# Design review: a nanobody against UPF0102 protein BH708_18805

Target, UPF0102 protein BH708_18805 from Actinomycetota: MTTAELGRAGEDLAAEHLVACGWQIIERNLQLSQGELDIVALAHTTLVFVEVKTRRTFVTGVPQAAVTTAKLRRLRRLAGEYLMERSTPHRDVRVDVIGVHAHLDGTFSLEHLEAV

Starting nanobody (VHH): EVQLVESGGGVVQPGGSLRLSCAASGFTLSEYSMYWYRQAAGIERELIASIFTKGILIYVDSVKGRFTISRDNSENTMYLQMNSLRAEDTGLYYCAKRDLSDVGVLPLSSRDFYWGQGTLVTVSS

The two are predicted to dock like this:
């Protein structure tokens, strides 16, 4: 599986997970002037911007769901741009990270870090 | 006809264990994503564990390390092994099947799920 195929699989799994949690997927891979938002979803009345990070777990085991300060600022700028251009109803805004780990045996595991 | 029948619920003391079963008919269980939900009185159903077609297992934090989802394809049955049970685990437990759809086709809806009748788990001292 190529790196691109792995990334697409990870995003698909994250989206399916969120739907199973009862969230509504609003946007995927949304291009904005300052970059791309992976998933925009509505969790009840909270509009959530979700970054998805996928990697091969057998190599490191290190959580890819961790977010640097610079990455968090970038995600918040993108969320702000979304809010200026779209009128999706919401009461709250949040940024989440989903880490997807592909194992050698073809299985995956998923971490969901809320409110980063 | 798709059918899901949950069983294995009962009354158990805190710290105890139960094994729930979800017997599926009308489809091959291993070809679909399958889920366990629970519902405490007066609350909406919450997802607690998932098993996806590629063997991906996902647990919510409150059950991670205590509950194990698995399946037996020869019996077309999914299981939830519940250990170290707590009073807050009390509720009606449902298994669910999602229709296969392209995950990239939005919006996705919970109406595309098939549900069992549920099995009651009571954790009390």
């Amino acid at each position: 599986m190529t790196t691109a195929e792995l990334g697409r699989a990870g995003e698909d799994l994250a989206a399916e997970h969120l739907v199973a949690c009862g969230w509504q997927i609003i946007e995927r891979n949304l291009q904005l002037s300052q970059g791309e938002l992976d998933i925009v979803a509505l969790a009840h009345t909270t509009l959530v911007f979700v970054e998805v990070k996928t990697r091969r777990t057998f190599v490191t085991g290190v959580p890819q769901a961790a977010v640097t300060t610079a990455k968090l600022r970038r995600l918040r700028r993108l969320a702000g741009e979304y809010l200026m251009e779209r009128s999706t109803p919401h009461r709250d805004v949040r940024v989440d990270v989903i880490g997807v780990h592909a194992h050698l045996d073809g299985t995956f595991s998923l971490e969901h870090l809320e409110a980063v | 006809e798709v059918q899901l029948v949950e069983s294995g619920g009962g009354v158990v003391q805190p710290g105890g264990s139960l094994r729930l079963s979800c017997a599926a008919s009308g489809f091959t269980l291993s070809e679909y994503s399958m889920y366990w939900y629970r519902q405490a009185a007066g609350i909406e159903r919450e997802l607690i564990a998932s098993i996806f077609t590629k063997g991906i297992l996902i647990y919510v934090d409150s059950v991670k390390g205590r509950f194990t989802i698995s399946r037996d394809n020869s019996e077309n049955t999914m299981y939830l092994q519940m250990n170290s049970l707590r009073a807050e685990d009390t509720g009606l437990y449902y298994c669910a099947k999602r229709d296969l759809s392209d995950v990239g086709v939005l919006p996705l809806s919970s109406r595309d799920f098939y549900w069992g009748q549920g099995t009651l788990v009571t954790v009390s001292s």

The site centred on a target helix bearing Asp12, Leu13, Glu16, His17, Val19, Ala20 and Cys21, flanked by a strand around Ile25 and another carrying Phe108 and Leu110. The nanobody met it with all three CDR loops and with framework residues Tyr37 and Leu47. Numbering is sequential along each chain and follows no antibody scheme.

All structures and binding effects described here were computed, not measured. Each design was made from, and compared with, the current lead, initially the starting nanobody.

## Tyr35→Arg/Val103→Asn

Tyr35 in CDR1 hydrogen-bonded to target Glu16 and rested on Ala20, while Val103 in CDR3 lay against target Asp12 and Glu16. The prediction was that replacing them with arginine and asparagine weakened binding. No reliable pose emerged, and the loss could not be assigned to either mutation.

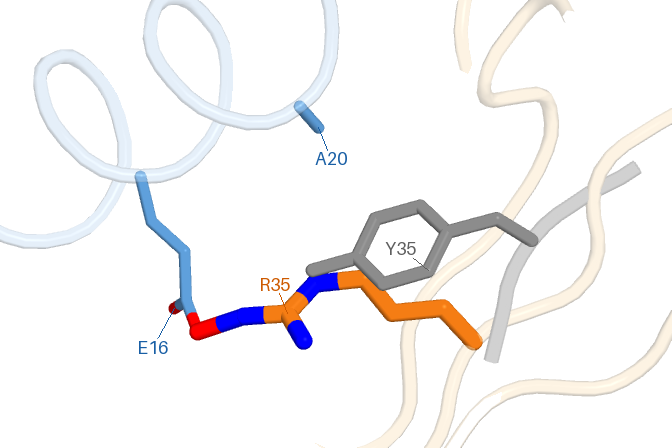
Tyr35→Arg beside target Glu16 and Ala20, with the old side chain gray, the new one orange and target residues blue. In every panel, a dashed line is a polar contact in that particular model; the text follows the consensus of the predictions, so the two can differ.

## Tyr35→Phe

This mutation kept the ring that touched target Ala20 and removed the hydroxyl that bonded to Glu16. With it in place, predicted binding was weaker than for the current lead. The complex could not be modelled with confidence, but the hydrogen bond probably helped hold the starting arrangement.

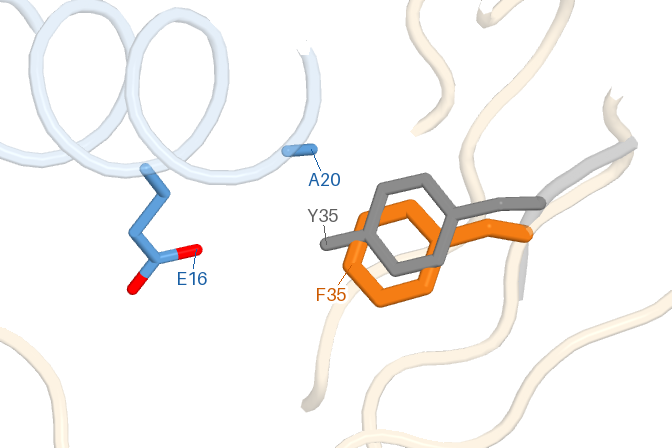
Tyr35→Phe beside target Glu16 and Ala20.

## Leu106→Gln

Leu106 in CDR3 leaned on Ile25 of the target strand. As far as computed binding went, glutamine here was detrimental. Its contacts remained uncertain, though a polar amide is plausibly a poorer partner than leucine for the nonpolar parts of that strand.

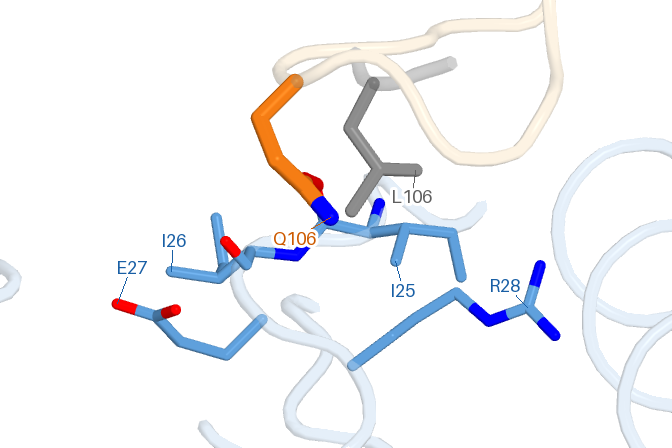
Leu106→Gln with target Ile25, Ile26, Glu27 and Arg28.

## Arg98→Phe

Arg98 in CDR3 formed a salt bridge with target Glu16. Exchanging it for phenylalanine was predicted to strengthen binding, and this design became the current lead.

The pose shifted, and the ring settled against target Glu16 and Val19. Binder Leu100 gained contact with target Asp12 and Glu16, and binder Pro107 with target Gln24, while Tyr35 lost its hydrogen bond. Broader packing apparently outweighed the lost polar interactions: glutamate has a hydrocarbon stem to pack against, and exposed salt bridges often contribute little.

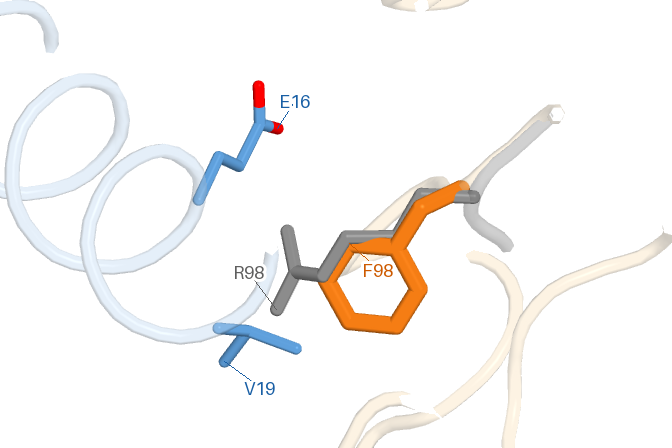
Arg98→Phe with target Glu16 and Val19, the old binder laid onto the new pose.

## Leu100→Tyr/Leu106→Pro

In CDR3, Leu100 covered target Asp12 and Glu16, and Leu106 now touched target Glu27. With tyrosine and proline in their places, modelled binding was far weaker than for the current lead. There was no dependable pose to interpret. The bulkier ring, proline's restricted backbone or both could have disturbed the loop.

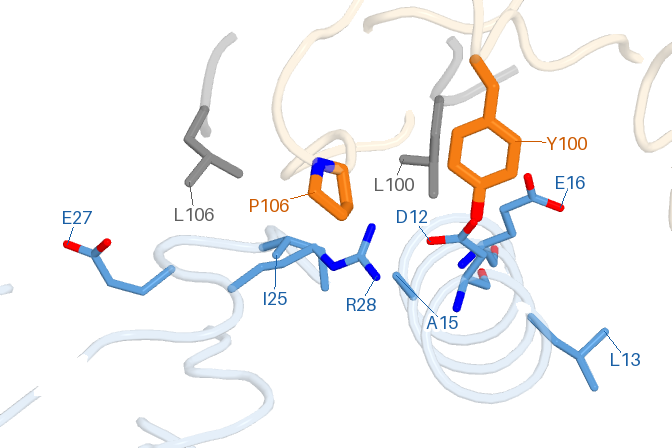
Leu100→Tyr/Leu106→Pro laid onto the earlier design's pose, near target Asp12, Glu16, Ile25 and Glu27.

## Phe52→Tyr/Ile56→Val

In CDR2, Phe52 lay across target Leu13, Glu16 and His17, and Ile56 touched target Leu13 and Phe108. For predicted binding, the pair of mutations was beneficial, and both were carried forward.

Tyr52 kept the ring's contacts and added a hydrogen bond to target His17, which binder Ile58 now also touched. Val56 retained the partners of isoleucine. The added bond was a plausible source of the gain, but neither mutation was tested alone.

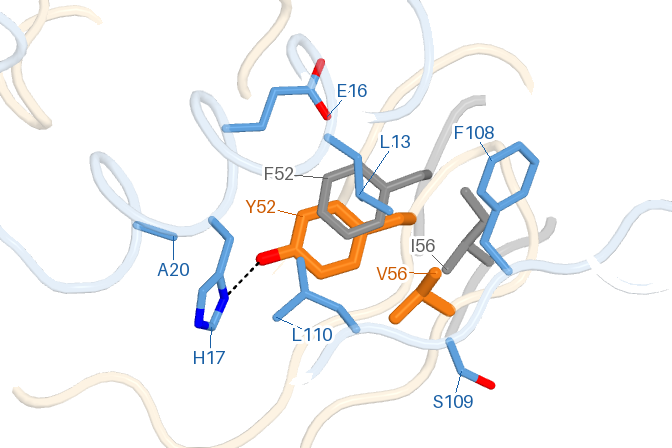
Phe52→Tyr/Ile56→Val with target Leu13, Glu16, His17 and Phe108.

## Leu100→Tyr

This design changed only Leu100, the CDR3 residue over target Asp12 and Glu16. The computation suggested that tyrosine greatly weakened binding. Tyr100 still touched target Asp12 and formed a hydrogen bond to Arg28, but it left Glu16, and binder Leu106 lost contact with target Ile26. The larger side chain seemed to unseat the loop at a cost the new bond could not repay.

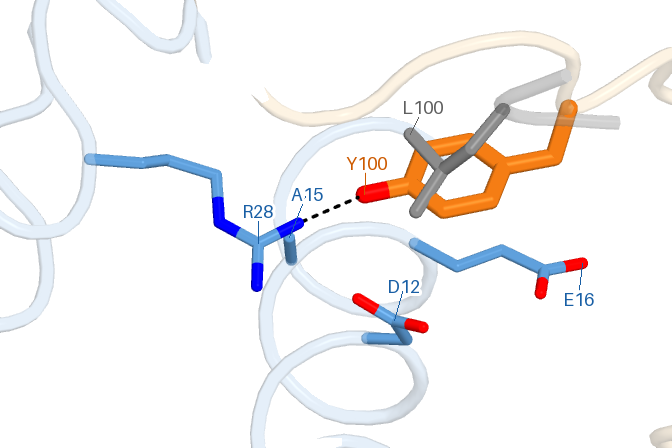
Leu100→Tyr among target Asp12, Ala15, Glu16 and Arg28.

## Ser109→Lys/Phe113→Leu

Binder Ser109 in CDR3 only grazed target Val19, Trp23 and Gln24, whereas binder Phe113 sat on target Val19 and Ala20. With both mutated, expected binding was much weaker than for the current lead.

Lys109 reached target Gln24, but Leu113 had no lasting contact. Although Tyr35 regained its hydrogen bond and some packing appeared elsewhere, Leu100 came off the target helix and Leu106 off target Ile26. Losing the aromatic ring may have loosened CDR3, but the lysine could also have contributed.

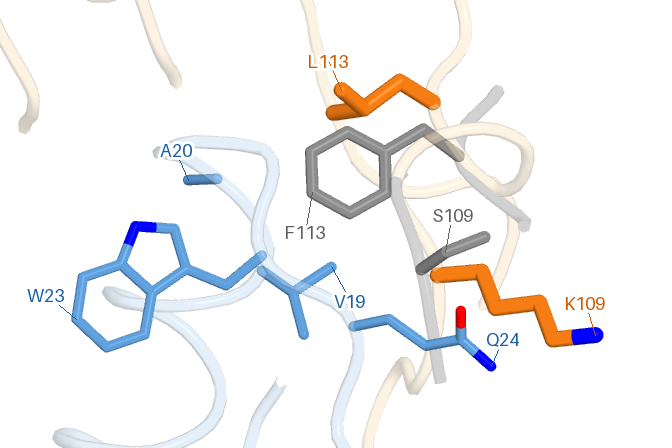
Ser109→Lys/Phe113→Leu with target Val19, Ala20, Trp23 and Gln24.

## Val56→Gln

Val56 in CDR2 occupied the hydrophobic patch formed by target Leu13 and Phe108. In terms of modelled binding, glutamine was strongly detrimental. No trustworthy pose was found, but a longer, polar side chain would probably have had to shed water there without finding a good bonding partner.

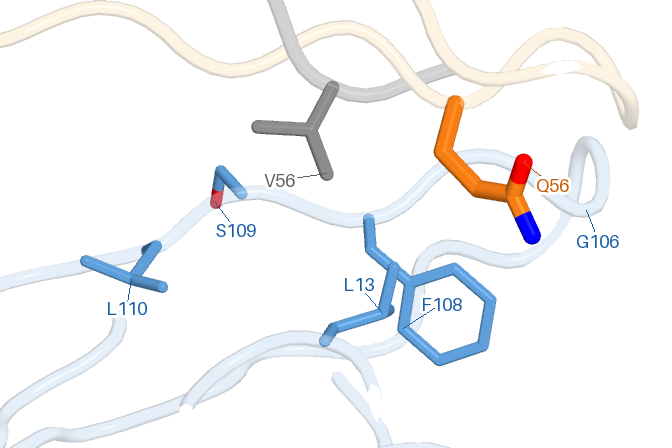
Val56→Gln near target Leu13, Phe108 and Leu110.

## Phe98→Leu

Phe98 in CDR3 spanned target Glu16 and Val19. Leucine in its place was predicted to weaken binding. Leu98 kept only the Glu16 contact, while binder Leu108 picked up target Val19. Hydrophobicity alone seemed insufficient here, with the broad ring probably filling the space better.

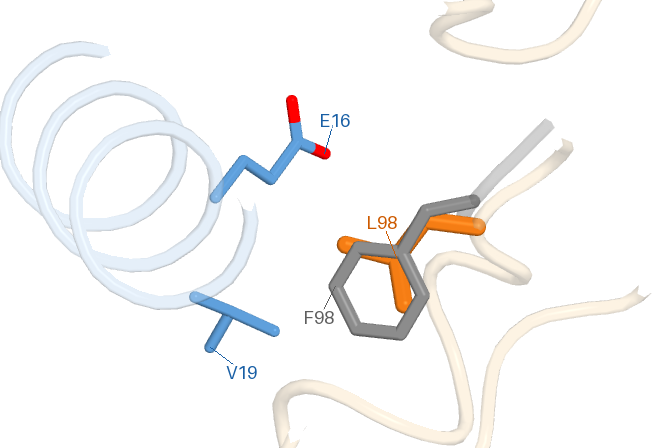
Phe98→Leu against target Glu16 and Val19.

## Ser33→Gly/Leu108→Asn

Ser33 in CDR1 hydrogen-bonded to target Glu16. Binder Leu108 in CDR3 packed against target Ile25 and shared a backbone hydrogen bond with it. With glycine and asparagine substituted, computed binding fell far below that of the current lead.

Gly33 bonded to target Glu16 through its backbone, and Tyr35 also engaged that residue. Asn108 bonded to target Gln24 instead of Ile25, while Leu106 lost target Ile26 and Glu27, and Leu100 lost target Asp12. A poorer grip on the strand was a likely cause, although the glycine's share was unknown.

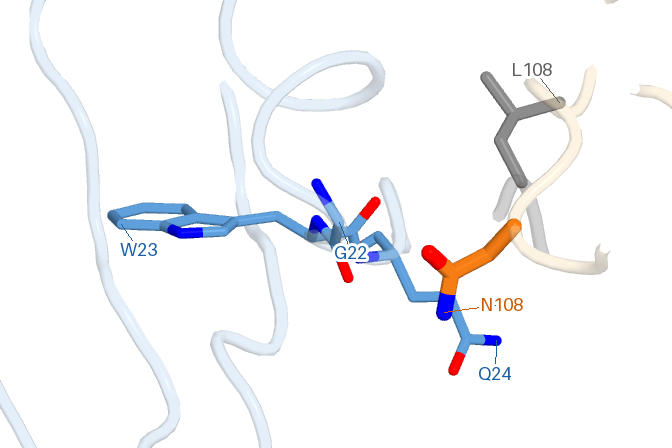
Leu108→Asn with target Gly22, Trp23 and Gln24, the old binder laid onto the new pose.

## Tyr35→Ala

In the current lead, Tyr35 of CDR1 touched only target Ala20. As far as predicted binding went, trimming it to alanine was about neutral, and the mutation was not kept. Ala35 made no stable contact, Phe98 moved from target Val19 to Ala20, and Leu100 lost target Asp12. The contrast with Tyr35→Phe suggested that the tyrosine mattered less once the shifted pose had broken its hydrogen bond.

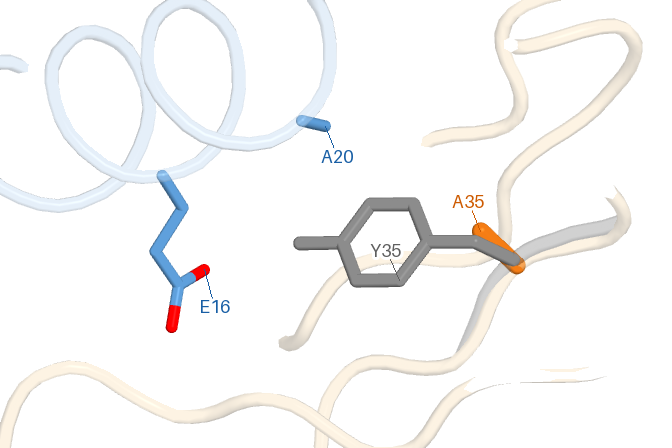
Tyr35→Ala beside target Glu16 and Ala20.

## Val56→Thr

Threonine preserved the branched shape of binder Val56 but brought a hydroxyl to the position touching target Leu13 and Phe108. The modelling indicated that this sharply weakened binding. The pose was again uncertain. Since threonine and glutamine both fared badly despite their different shapes, polarity was the likeliest problem.

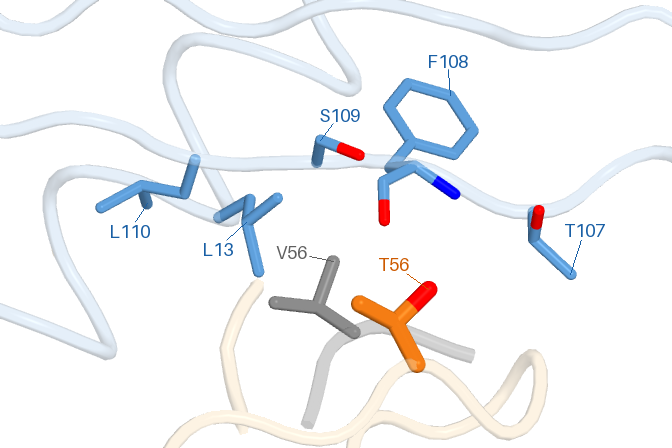
Val56→Thr laid onto the earlier design's pose, near target Leu13, Phe108 and Leu110.

## Tyr35→Leu/Leu108→Met

Binder Tyr35 rested on target Ala20, and binder Leu108 held target Ile25 by both backbone and side chain. With these mutations in place, predicted binding was weaker than for the current lead.

Leu35 still reached target Ala20, but Met108 only brushed target Val19, Gln24 and Ile25, without the backbone bond. Leu106 and Pro107 lost target Ile26, and Leu100 lost target Asp12. Given the tolerance for alanine at position 35, methionine was the likelier cause, though it was not isolated.

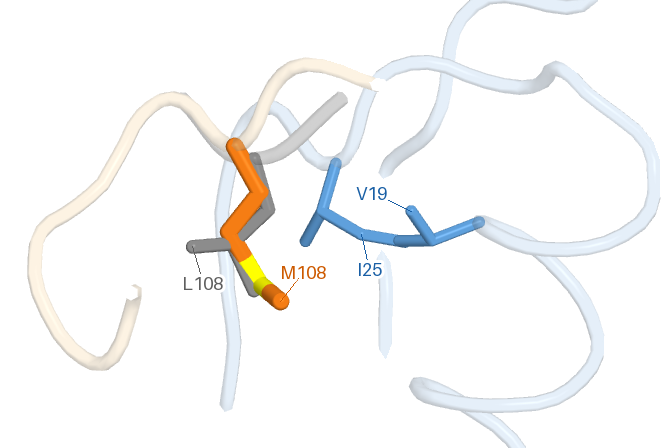
Leu108→Met with target Val19 and Ile25.

## Lys54→Leu

Lys54 in CDR2 lay against target Phe108, with a hydrogen bond between their backbones. For computed binding, leucine was beneficial, and this design became the current lead.

Leu54 no longer made that bond, but it touched target Ala9, Leu13 and Phe108, while Val56 gave up its contact with Leu13. Replacing a charged side chain with a branched hydrocarbon probably covered this nonpolar patch more completely.

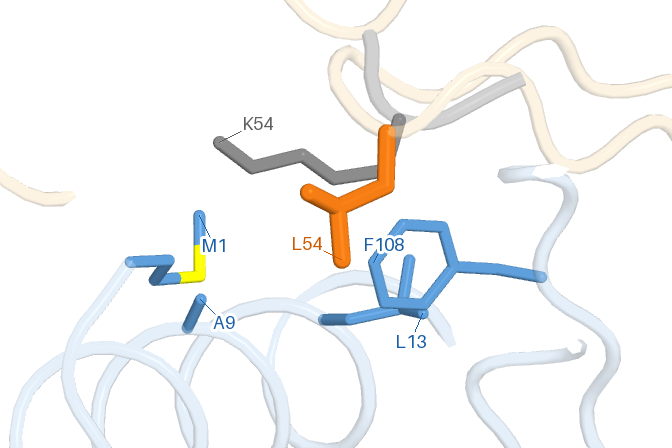
Lys54→Leu with target Met1, Ala9, Leu13 and Phe108.

## Leu106→Asn

Leu106 in CDR3 rested against target Glu27. Asparagine there was predicted to weaken binding. Asn106 found no steady partner, Pro107 lost target Ile26, and binder Leu108 lost both its packing and its backbone bond with target Ile25. Phe98 gained target Ala20, but the short polar residue appeared to release this stretch of the loop from the strand.

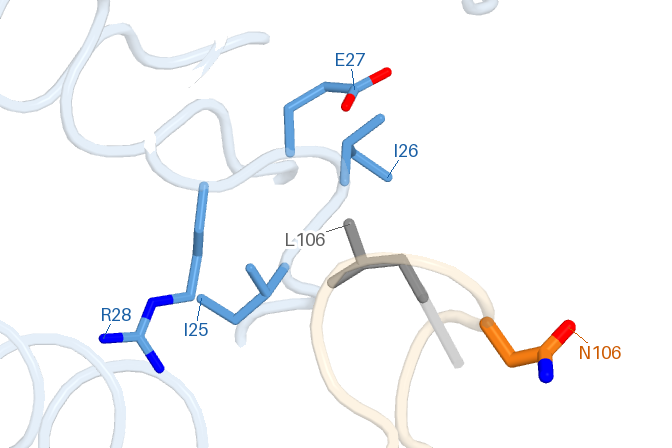
Leu106→Asn with target Ile25, Ile26, Glu27 and Arg28.

## Pro107→Lys

Pro107 in CDR3 nestled against target Gln24 and Ile26. With lysine in its place, modelled binding was weaker than for the current lead. Lys107 merely skimmed target Gln24, Ile25 and Ile26, and binder Ile58 lost target Leu110. A flexible, charged chain probably could not reproduce the compact fit of proline.

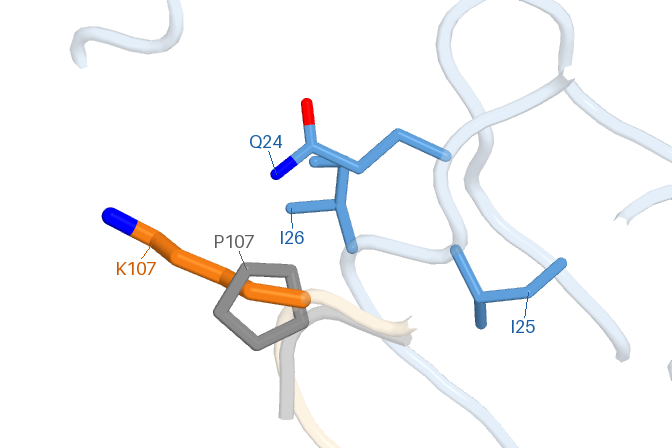
Pro107→Lys along target Gln24, Ile25 and Ile26.

## Pro107→Leu

This design put a nonpolar side chain where binder Pro107 met target Gln24 and Ile26. As far as expected binding went, the mutation was detrimental. Leu107 made only glancing contact with target Gln24 and Ile25. Binder Leu108 lost its backbone bond, Leu106 lost target Glu27 and Leu100 lost target Asp12, although Phe98 gained target Ala20. Together with the lysine result, this suggested that proline's shape and rigidity positioned the loop.

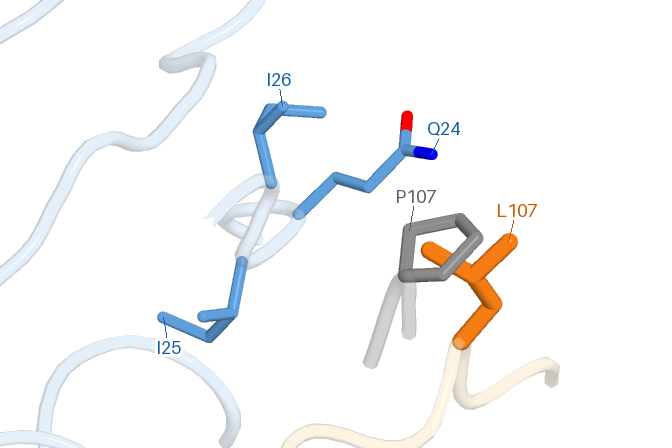
Pro107→Leu along target Gln24, Ile25 and Ile26.

## Phe52→Tyr/Lys54→Leu/Ile56→Val/Arg98→Phe

The best design overall carried these four mutations and was predicted to bind far better than the starting nanobody, with a confidently modelled interface.

Final sequence: EVQLVESGGGVVQPGGSLRLSCAASGFTLSEYSMYWYRQAAGIERELIASIYTLGVLIYVDSVKGRFTISRDNSENTMYLQMNSLRAEDTGLYYCAKFDLSDVGVLPLSSRDFYWGQGTLVTVSS

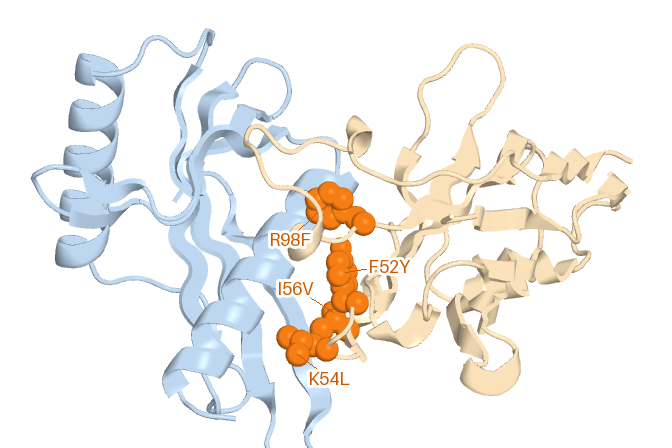
The whole final complex, with the target pale blue, the binder pale orange and the side chains that differ from the start as orange spheres.

## What this target wants from a binder

The predictions favored nonpolar cover over target Ala9, Leu13 and Phe108, supplied by binder Leu54 and Val56. Beside this patch, they favored binder Tyr52, packing on the helix and bonding to target His17, with binder Ile58 against target His17 and Leu110.

Around target Asp12 and Glu16, fit appeared to matter more than opposite charge. Binder position 98 did best with an aromatic ring, and position 100 preferred leucine to tyrosine. The best design also retained Phe113 over target Val19 and Ala20, along with hydrogen bonds from Ser33 to target Glu16 and from Tyr37 to the backbone of target Ala20, though none was tested alone. Binder position 35 tolerated alanine in the shifted pose.

Along the target strand from Gln24 to Glu27, the predictions favored keeping binder Leu106, Pro107 and Leu108, with the backbone bond to target Ile25. They argued against polar residues at binder positions 56 and 106, against replacing Pro107, and against trading established CDR3 packing for a new hydrogen bond.